# Reading a Binder Interface on Adenylate Kinase

Target, adenylate kinase from Candidatus Woesebacteria (possibly one domain of it): MIIIILGPQGSGKGTQAKLLAEKYKLFHLEAGKILREVSEGNSRIKKMIDNGILISEDEMLGFVKNELKSNKINIAKIIFDGYPRTLKQYVVYKNWLKEEGQKEDYVIYLDLSEKESIRRLSARRVCDKCGQIYNLLTNPPKTNSCDECGGKLVQRDDDKPETIKKRLALFNHETKPLLAIFDKLGILIKINGEKPIEEIFNDIVRKLSSSK

Starting binder, a 63-residue minibinder: MSSSSSSSSSSERAEAILDEGAEIYGRVSKIIKERFKDDPEKQEELESLLRELFLEMVDHAIQ

Computed backbone of the complex, before any changes:
């Protein structure tokens, strides 16, 4: 079972990916986590990420392959979280999966309005020590500091209003065309992402069961 | 003749067209990057055209 999970920022896609990976015994491949880990050991990549410059689709595929190799992952049992998310990434990803004799079985899209995405991203906070993510609206910390390590909670620079609009425009330009492709292939599962986490998870599981 | 067979046949054709299109896209993109290495504006222009052509091909082939 190979699943791609997509959604605008603030949709809770990572939370759902973790829950699905646990239920279906899939490896949770987190593109954002991979990039953060690679950037710690590579100043060029760190500089690109810090300046909001997209790494090449070939480099990104290389990092994805290295993650699977390092963890000895069965490619047939994966949930891809945030990858592929551009048309260029999809092209190299598809050629790679074909070489492996595989294809994605399902694409889950967490549907979230632009208004709700902006609202949630404006409320997002990140621990500056351990990277734990909170949301003042949907997953608040118990105090004014990180529940895990006591670190300071900060708003990411890319969660400022001007940057949010830019990222949503990029999503509409780069990611939405993929949704149209997956819909035409008959593998797209659209889920209302404006529900509580448990209800979203139950909706996904129900759709996956009826698709079999 | 079954509805499952008919649906599978249409989906299989769409998948085959996407597989071929993705292969061609990757090869052309590589050529563009190599030949226009020193002209990033032209490279971007050609990559944008390639993207549009691919999306139109997919839209036509499935519809």
């Amino acid at each position: 079972m190979i699943i791609i999970i997509l959604g605008p920022q603030g949709s809770g896609k990572g939370t759902q990916a973790k829950l699905l990976a646990e239920k279906y015994k899939l490896f949770h491949l987190e593109a954002g986590k991979i990039l953060r880990e690679v950037s710690e050991g590579n100043s060029r990549i760190k500089k690109m990420i810090d300046n909001g410059i997209l790494i090449s689709e070939d480099e990104m595929l290389g990092f994805v392959k290295n993650e699977l190799k390092s963890n000895k992952i069965n490619i047939a049992k994966i949930i891809f979280d945030g990858y592929p998310r551009t048309l260029k990434q999809y092209v190299v990803y598809k050629n790679w999966l074909k070489e492996e004799g595989q294809k994605e079985d399902y694409v889950i899209y967490l549907d979230l309005s632009e208004k709700e995405s902006i609202r949630r991203l404006s409320a997002r906070r990140v621990c500056d020590k351990c990277g734990q993510i909170y949301n003042l609206l949907t997953n608040p910390p118990k105090t004014n500091s990180c529940d895990e390590c006591g670190g300071k909670l900060v708003q990411r620079d890319d969660d400022k209003p001007e940057t949010i609009k830019k990222r949503l425009a990029l999503f509409n330009h780069e990611t939405k065309p993929l949704l149209a492709i997956f819909d035409k292939l008959g593998i797209l599962i659209k889920i209302n992402g404006e529900k509580p986490i448990e209800e979203i998870f139950n909706d996904i599981v129900r759709k996956l069961s009826s698709s079999k | 003749m079954s509805s499952s067979s008919s649906s599978s046949s249409s989906s299989e054709r769409a998948e085959a067209i996407l597989d071929e299109g993705a292969e061609i896209y990757g090869r052309v993109s590589k050529i563009i990057k190599e030949r226009f290495k020193d002209d990033p504006e032209k490279q971007e222009e050609l990559e944008s055209l390639l993207r549009e052509l691919f999306l139109e091909m997919v839209d036509h082939a499935i519809q």

All structures and outcomes here are computed predictions; nothing has been measured in an assay.

The binder presents two helices to the target. Its first helix runs beside a target helix carrying Leu87, Lys88, Val91, Lys94, Asn95 and Lys98, with target Glu57 near one end. Its second helix reaches Leu87 and a second target helix containing Pro177, Ile181 and Lys184. The site therefore mixes greasy patches with many lysines. In the starting model, binder Leu18, Phe54 and Leu55 cover nonpolar residues, while binder Glu15, Asp19 and Asp59 pair with lysines.

Each candidate below is compared with the working design, the best-ranked version so far. It replaces that design only if it ranks better.

## 1. Glu47→Pro

Problem: Glu47 lies within the binder's second helix. What happens when this substitution puts a proline there?

Solution: The candidate ranks far worse, and the working design stays as it was. Glu47 originally lies against target Lys88. With Pro47, the model offers no trustworthy placement, so no new contact can be read. The likely reason is that proline fits poorly inside a helix; it also removes a negative charge beside a lysine.

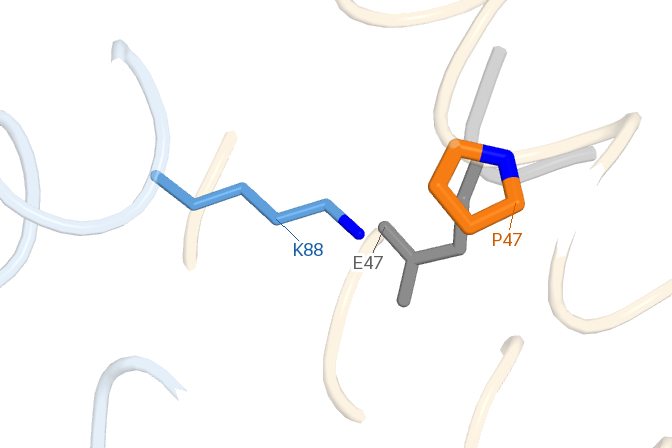
Close-up of Glu47→Pro with target Lys88; the old side chain is gray, the new one orange and the target blue. Throughout, dashed lines are the polar contacts of just the one model drawn; the description keeps to bonds found in a majority of the models.

## 2. Asp19→Phe, Ala22→Gly, Lys33→Arg and Leu55→Phe

Problem: Three of these substitutions fall on the first helix and one, Leu55→Phe, on the second. How does the combination fare?

Solution: It scores below the working design and is not kept. Asp19 loses its salt bridge with target Lys94, and Phe19 sits against Asn95 and Lys98 instead. Gly22 has only a faint contact with Val91. Arg33 keeps the salt bridge with Glu57 but loses the one with Asp58, and its positive charge comes close to Lys88. Phe55 still covers Leu87 and Pro177 and adds Ile181. Losing the acid at position 19 may hurt beside so many lysines, but four changes made together leave the cause unassigned.

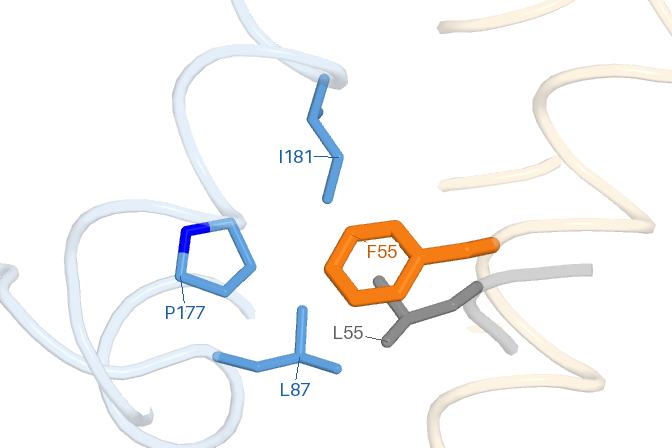
Close-up of Leu55→Phe with target Leu87, Pro177 and Ile181.

## 3. Glu23→Asp

Problem: Glu23 is on the first helix. Does shortening its side chain while keeping its charge matter?

Solution: Predicted binding is essentially unchanged, so the working design stands. The backbone of Glu23 hydrogen-bonds to target Asn95; Asp23 keeps only a slight contact there. Asp19 also loses its contact with Lys98. The level score suggests that these contacts contribute little.

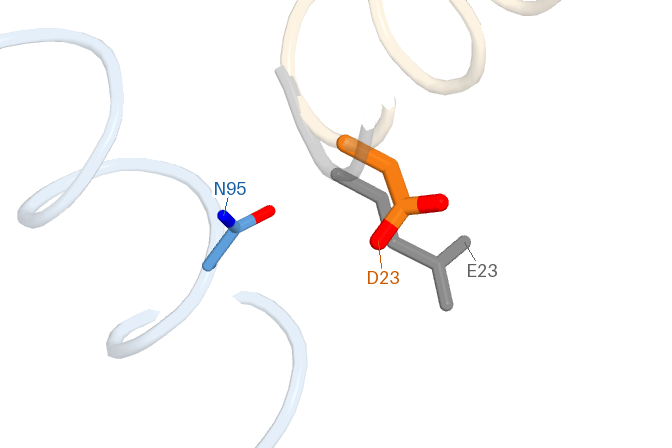
Close-up of Glu23→Asp with target Asn95.

## 4. Glu15→Asp, Ala22→Val, Phe54→His and Leu55→Trp

Problem: Two substitutions alter the first helix and two alter neighboring positions on the second. Is the combination superior by the score?

Solution: It is far inferior, and none of the four is carried forward. Beforehand, Glu15 pairs with target Lys94, Ala22 rests on Lys94, Phe54 covers Leu87, and Leu55 covers Leu87 and Pro177. Afterwards, none of the new residues has a reliable modelled position. Replacing Phe54 with the more polar histidine could weaken a greasy contact, but this group cannot show which substitution is responsible.

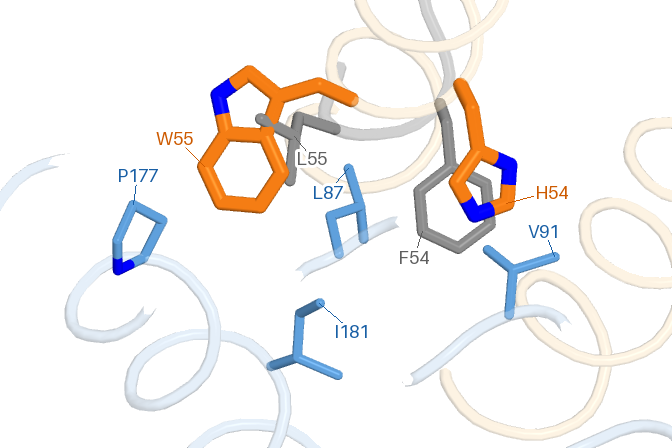
Close-up of Leu55→Trp and Phe54→His with target Leu87, Val91, Pro177 and Ile181.

## 5. Gly26→Ile

Problem: Gly26, on the first helix, has no side chain beyond hydrogen. What does a branched, nonpolar one do here?

Solution: This candidate ranks better and becomes the working design. Gly26 only grazes target Val91, whereas Ile26 lies against Val91, Val92 and Asn95. Ala22 and Phe54 now also meet Val91, and Tyr25 reaches Lys88. There are losses: the backbone hydrogen bonds from Ala22 and Glu23 to Asn95, and the Lys33 salt bridge with Asp58. The likely gain is nonpolar surface placed against the valines.

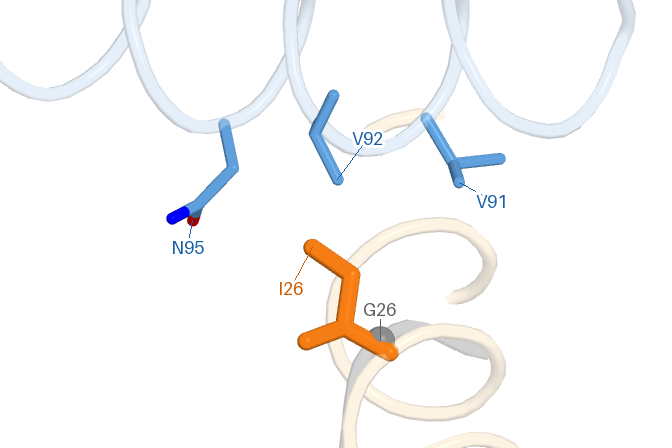
Close-up of Gly26→Ile with target Val91, Val92 and Asn95.

## 6. Glu15→Gln, Tyr25→Ile, Ile26→Glu and Lys33→Tyr

Problem: All four substitutions are on the first helix, and one of them replaces the new Ile26. Is the set predicted to improve binding?

Solution: It is predicted to impair binding severely, so the working design keeps Ile26 and the other three original residues. Those residues have clear roles: Glu15 pairs with target Lys94, Tyr25 covers Leu87, Lys88 and Val91, Ile26 meets Val91, Val92 and Asn95, and Lys33 pairs with Glu57. The replacements have no dependable modelled placement. Putting a charged glutamate where isoleucine meets valines is a plausible problem, though the four effects cannot be separated.

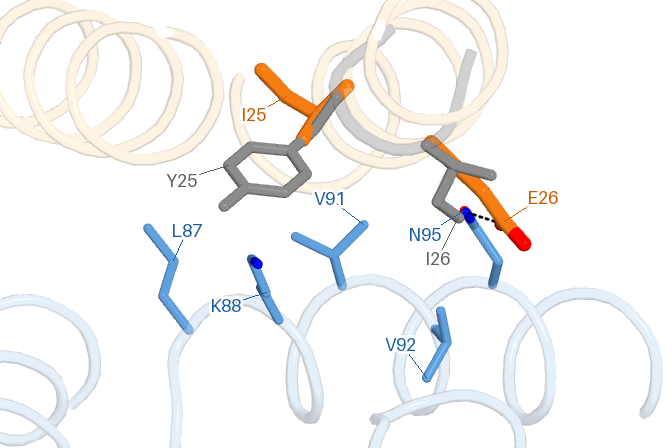
Close-up of Ile26→Glu and Tyr25→Ile with target Leu87, Lys88, Val91, Val92 and Asn95.

## 7. Ala22→Val

Problem: Position 22 is one helical turn before Ile26. Does a larger nonpolar side chain help when this substitution is made alone?

Solution: Predicted binding is improved, and Val22 joins the working design. Ala22 touches target Val91; Val22 touches both Val91 and Lys94, and Leu18 now also meets Tyr90. In exchange, Asp19 loses its salt bridge with Lys94, Tyr25 its contact with Lys88, and Ile26 its contact with Val92. The extra nonpolar bulk probably outweighs these losses. The same substitution was part of the failed group in candidate 4, but there it came with three others and without Ile26.

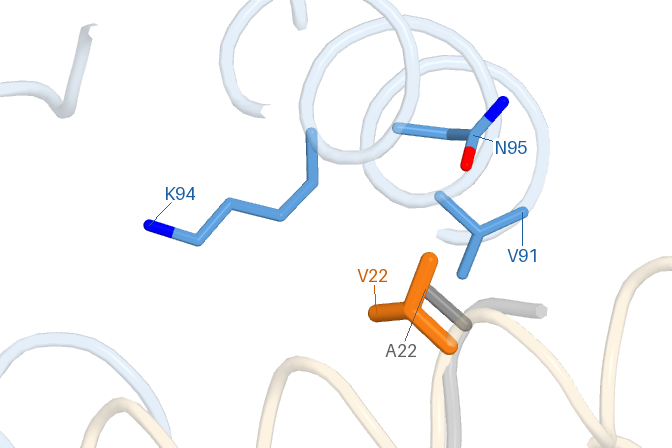
Close-up of Ala22→Val with target Val91, Lys94 and Asn95.

## 8. Ile62→Val

Problem: Ile62 sits in the loop after the second helix. Can it lose a little bulk without cost?

Solution: The candidate ranks worse, so Ile62 stays. Ile62 rests on target Lys184 and hydrogen-bonds to it through its backbone. Val62 keeps the first contact but not the second. Asp59 likewise exchanges a backbone hydrogen bond to Lys184 for a side-chain contact, and Asp19 loses touch with Lys98. Valine's smaller nonpolar surface may contribute to the drop.

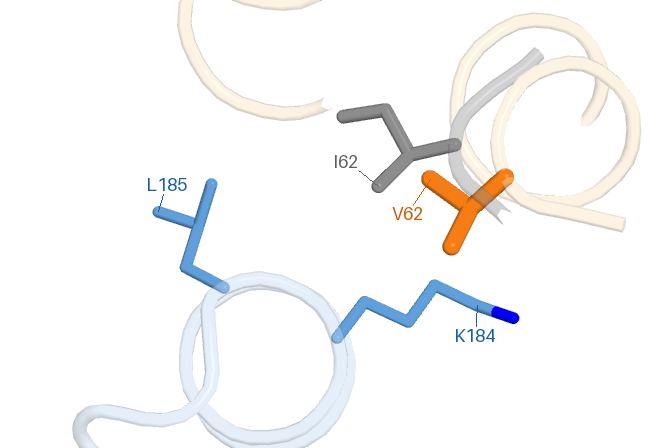
Close-up of Ile62→Val with target Lys184 and Leu185.

## 9. Val58→Phe

Problem: Val58 is on the second helix. Does a large aromatic ring do more there?

Solution: The score is about level, and Val58 is retained. Val58 meets target Ile181; Phe58 meets Ile181 and Lys184. Meanwhile, the backbone hydrogen bonds from Asp59 and Ile62 to Lys184 disappear. The added bulk may offset those losses, leaving no net advantage.

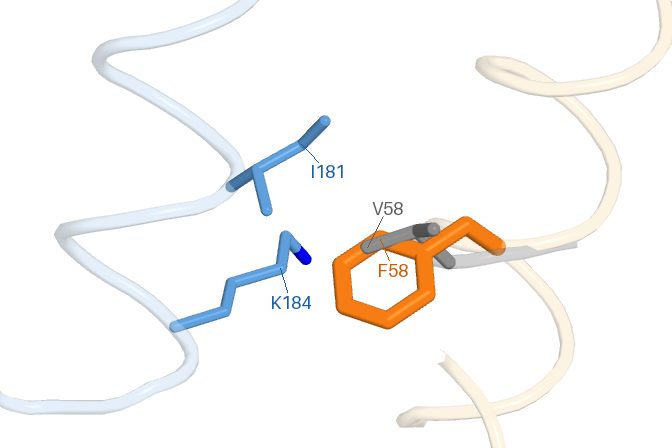
Close-up of Val58→Phe with target Ile181 and Lys184.

## 10. Leu18→Tyr

Problem: Leu18 faces the target from the first helix. How does a larger aromatic side chain with a hydroxyl group compare?

Solution: It is far inferior by the score, so Leu18 remains. Leucine touches target Tyr90, Ile181 and Leu185; tyrosine keeps the last two and loses Tyr90. Elsewhere, Glu15 gains a salt bridge with Lys103 and Glu23 one with Lys98, while Asp19 loses its contact with Lys98, and Asp59 and Ile62 lose their backbone hydrogen bonds to Lys184. Tyrosine's size and polar group may suit this greasy spot poorly, but the contacts alone do not explain so large a fall.

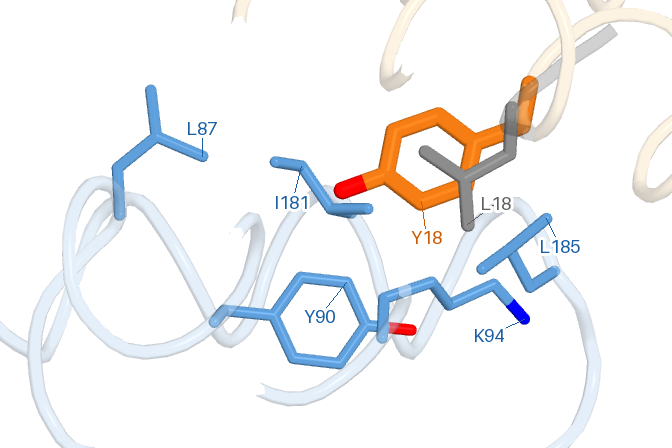
Close-up of Leu18→Tyr with target Leu87, Tyr90, Lys94, Ile181 and Leu185.

## 11. Ser11→Ala

Problem: Ser11 lies at the start of the first helix. Does removing its hydroxyl group change the prediction?

Solution: Predicted binding is unchanged, and the serine stays. Ser11 has only a marginal contact with target Leu185, and Ala11 has no lasting one. With so little contact to lose, a level result is unsurprising.

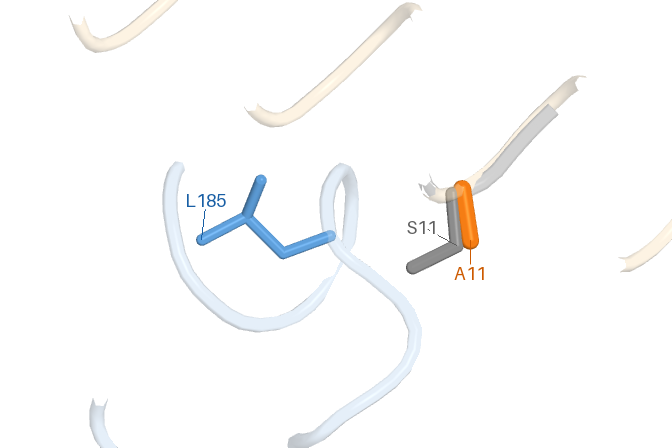
Close-up of Ser11→Ala with target Leu185.

## 12. Glu47→Asp

Problem: Position 47 returns, this time with a shorter acid in place of glutamate. Where does this candidate rank?

Solution: It ranks level with the working design, which keeps Glu47. Both residues lie against target Lys88; Asp47 also forms a salt bridge with it, and Val22 gains contact with Asn95. These apparent gains bring no better score. Both side chains are acidic, which probably makes them near equivalents beside this lysine.

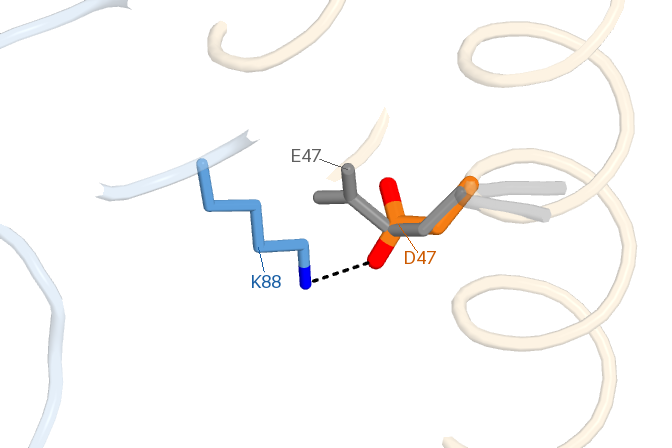
Close-up of Glu47→Asp with target Lys88.

## 13. Arg51→Lys

Problem: Arg51 is on the second helix. Can another positively charged residue take its place?

Solution: It can, with no predicted change, though the working design keeps arginine. Both side chains cover target Leu87 and hydrogen-bond to the backbone of His173. Val22 gains Asn95, while Leu55 loses Pro177. The shared charge and preserved contacts probably explain the level result.

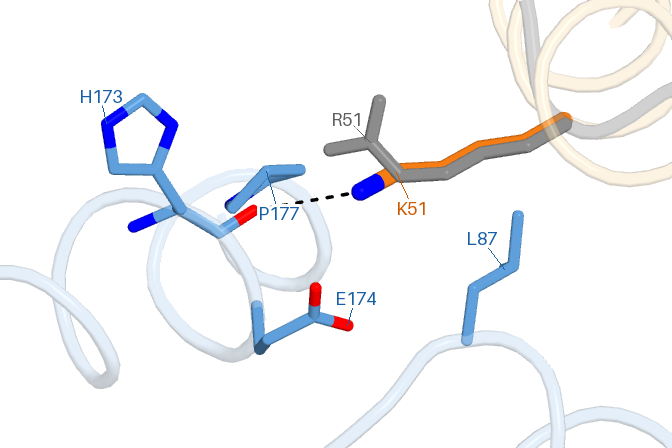
Close-up of Arg51→Lys with target Leu87, His173, Glu174 and Pro177.

## 14. Glu44→Asp

Problem: Glu44 lies near the beginning of the second helix. Does its length matter?

Solution: The score barely moves, and Glu44 is kept. Glutamate forms a salt bridge with target Lys88, whereas the shorter aspartate holds no lasting contact. The model therefore seems to place little weight on this particular charge pair.

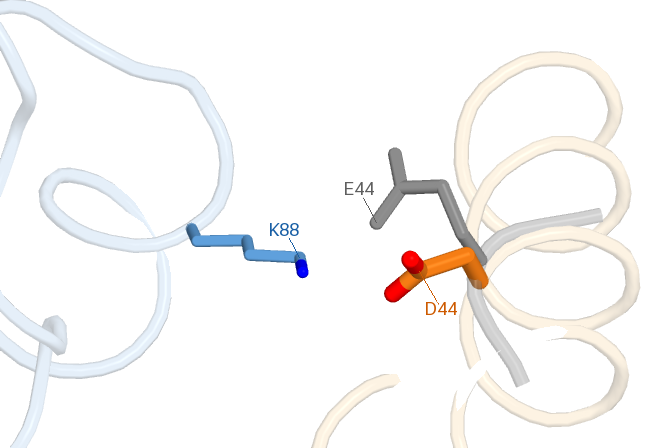
Close-up of Glu44→Asp with target Lys88.

## 15. Glu15→Asp

Problem: Glu15, on the first helix, is now shortened on its own. Is the acid's length important?

Solution: Predicted binding is about the same, and glutamate stays. Glu15 pairs with target Lys94 and rests on Lys103; Asp15 pairs with Lys103 instead. Keeping a negative charge within reach of one lysine or another may be enough here.

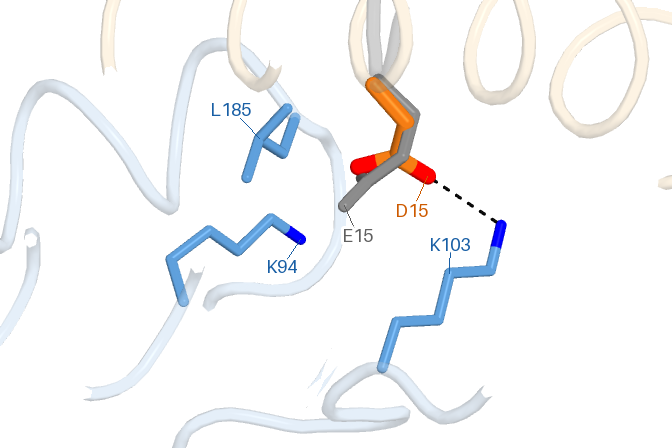
Close-up of Glu15→Asp with target Lys94, Lys103 and Leu185.

## 16. Ala14→Ile

Problem: Ala14 is near the start of the first helix. Does extra nonpolar bulk help at this position?

Solution: The candidate scores below the working design, so Ala14 remains. Alanine just reaches target Leu185; isoleucine makes only slight contact with Leu185 and Lys184. The backbone hydrogen bonds from Asp59 and Ile62 to Lys184 are lost, but Val58→Phe lost the same pair without penalty. The bulk may simply be poorly accommodated; the contacts do not settle it.

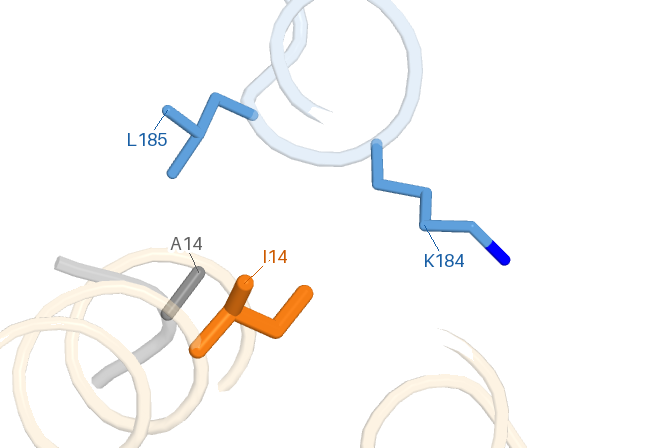
Close-up of Ala14→Ile with target Lys184 and Leu185.

## 17. Ser29→Leu, Ile31→Glu, Lys33→Arg and Arg51→Glu

Problem: Three substitutions fall on the first helix, and the fourth reverses a charge on the second. What is their combined effect?

Solution: Together they rank better, and all four enter the working design. Ser29 has no steady target contact, while Leu29 rests on target Lys88. Position 31 touches nothing on the target before or after. Arg33 preserves the salt bridge with Glu57. Glu51 still covers Leu87, giving up the hydrogen bond to the backbone of His173 for a salt bridge with Lys88, which Tyr25 now also touches. An acid beside Lys88 is a plausible help, but no single substitution earns the credit.

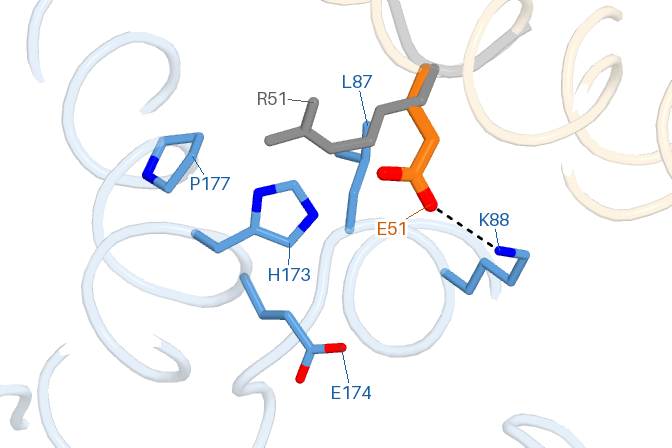
Close-up of Arg51→Glu with target Leu87, Lys88, His173, Glu174 and Pro177.

## The final design

The last working design is the overall best, and it ranks far better than the start. It carries Ala22→Val, Gly26→Ile, Ser29→Leu, Ile31→Glu, Lys33→Arg and Arg51→Glu.

Final binder: MSSSSSSSSSSERAEAILDEGVEIYIRVLKEIRERFKDDPEKQEELESLLEELFLEMVDHAIQ

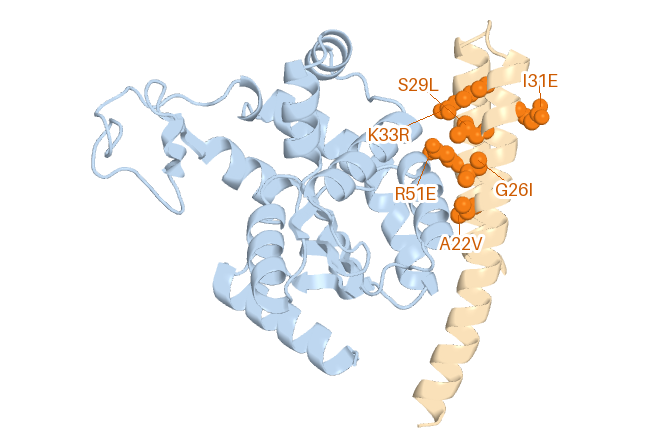
The whole final complex, with the target pale blue, the binder pale orange and the side chains that differ from the start shown as orange spheres.

## What this target wants from a binder

The predictions favor nonpolar side chains of fitting size along the middle of the first helix. Ile26 and Val22 meet target Val91, and each improved the score when introduced alone, Val22 with Ile26 already present. Leu18 serves Tyr90, Ile181 and Leu185, and tyrosine is a poor substitute. Bulk is not welcome everywhere: isoleucine at position 14 lowers the score, and phenylalanine at position 58 gains nothing.

On the second helix, Phe54 and Leu55 cover Leu87, with Leu55 also reaching Pro177 and Ile181. Their replacements were tried only in losing groups, so keeping them is prudent rather than proven. In the loop that follows, Ile62 is preferred to valine.

Around the lysines, acids are the natural partners. In the final model, Glu15 pairs with Lys94, Glu23 with Lys98, Glu47 and Glu51 with Lys88, and Asp59 with Lys184. Exact length seems to matter little: aspartate matches glutamate at positions 15, 23, 44 and 47. Nor does every added salt bridge raise the score. Near Glu57, a positive residue at position 33 makes sense, but arginine appears in both a losing and a winning group, so its own value is unknown.

The clearest thing to avoid is proline at position 47, within the second helix. A charge at position 26 and the loss of the acid at position 19 are also suspect, though both were seen only alongside other changes. The benefits of Leu29, Glu31 and Glu51 likewise remain shared until each is tested alone.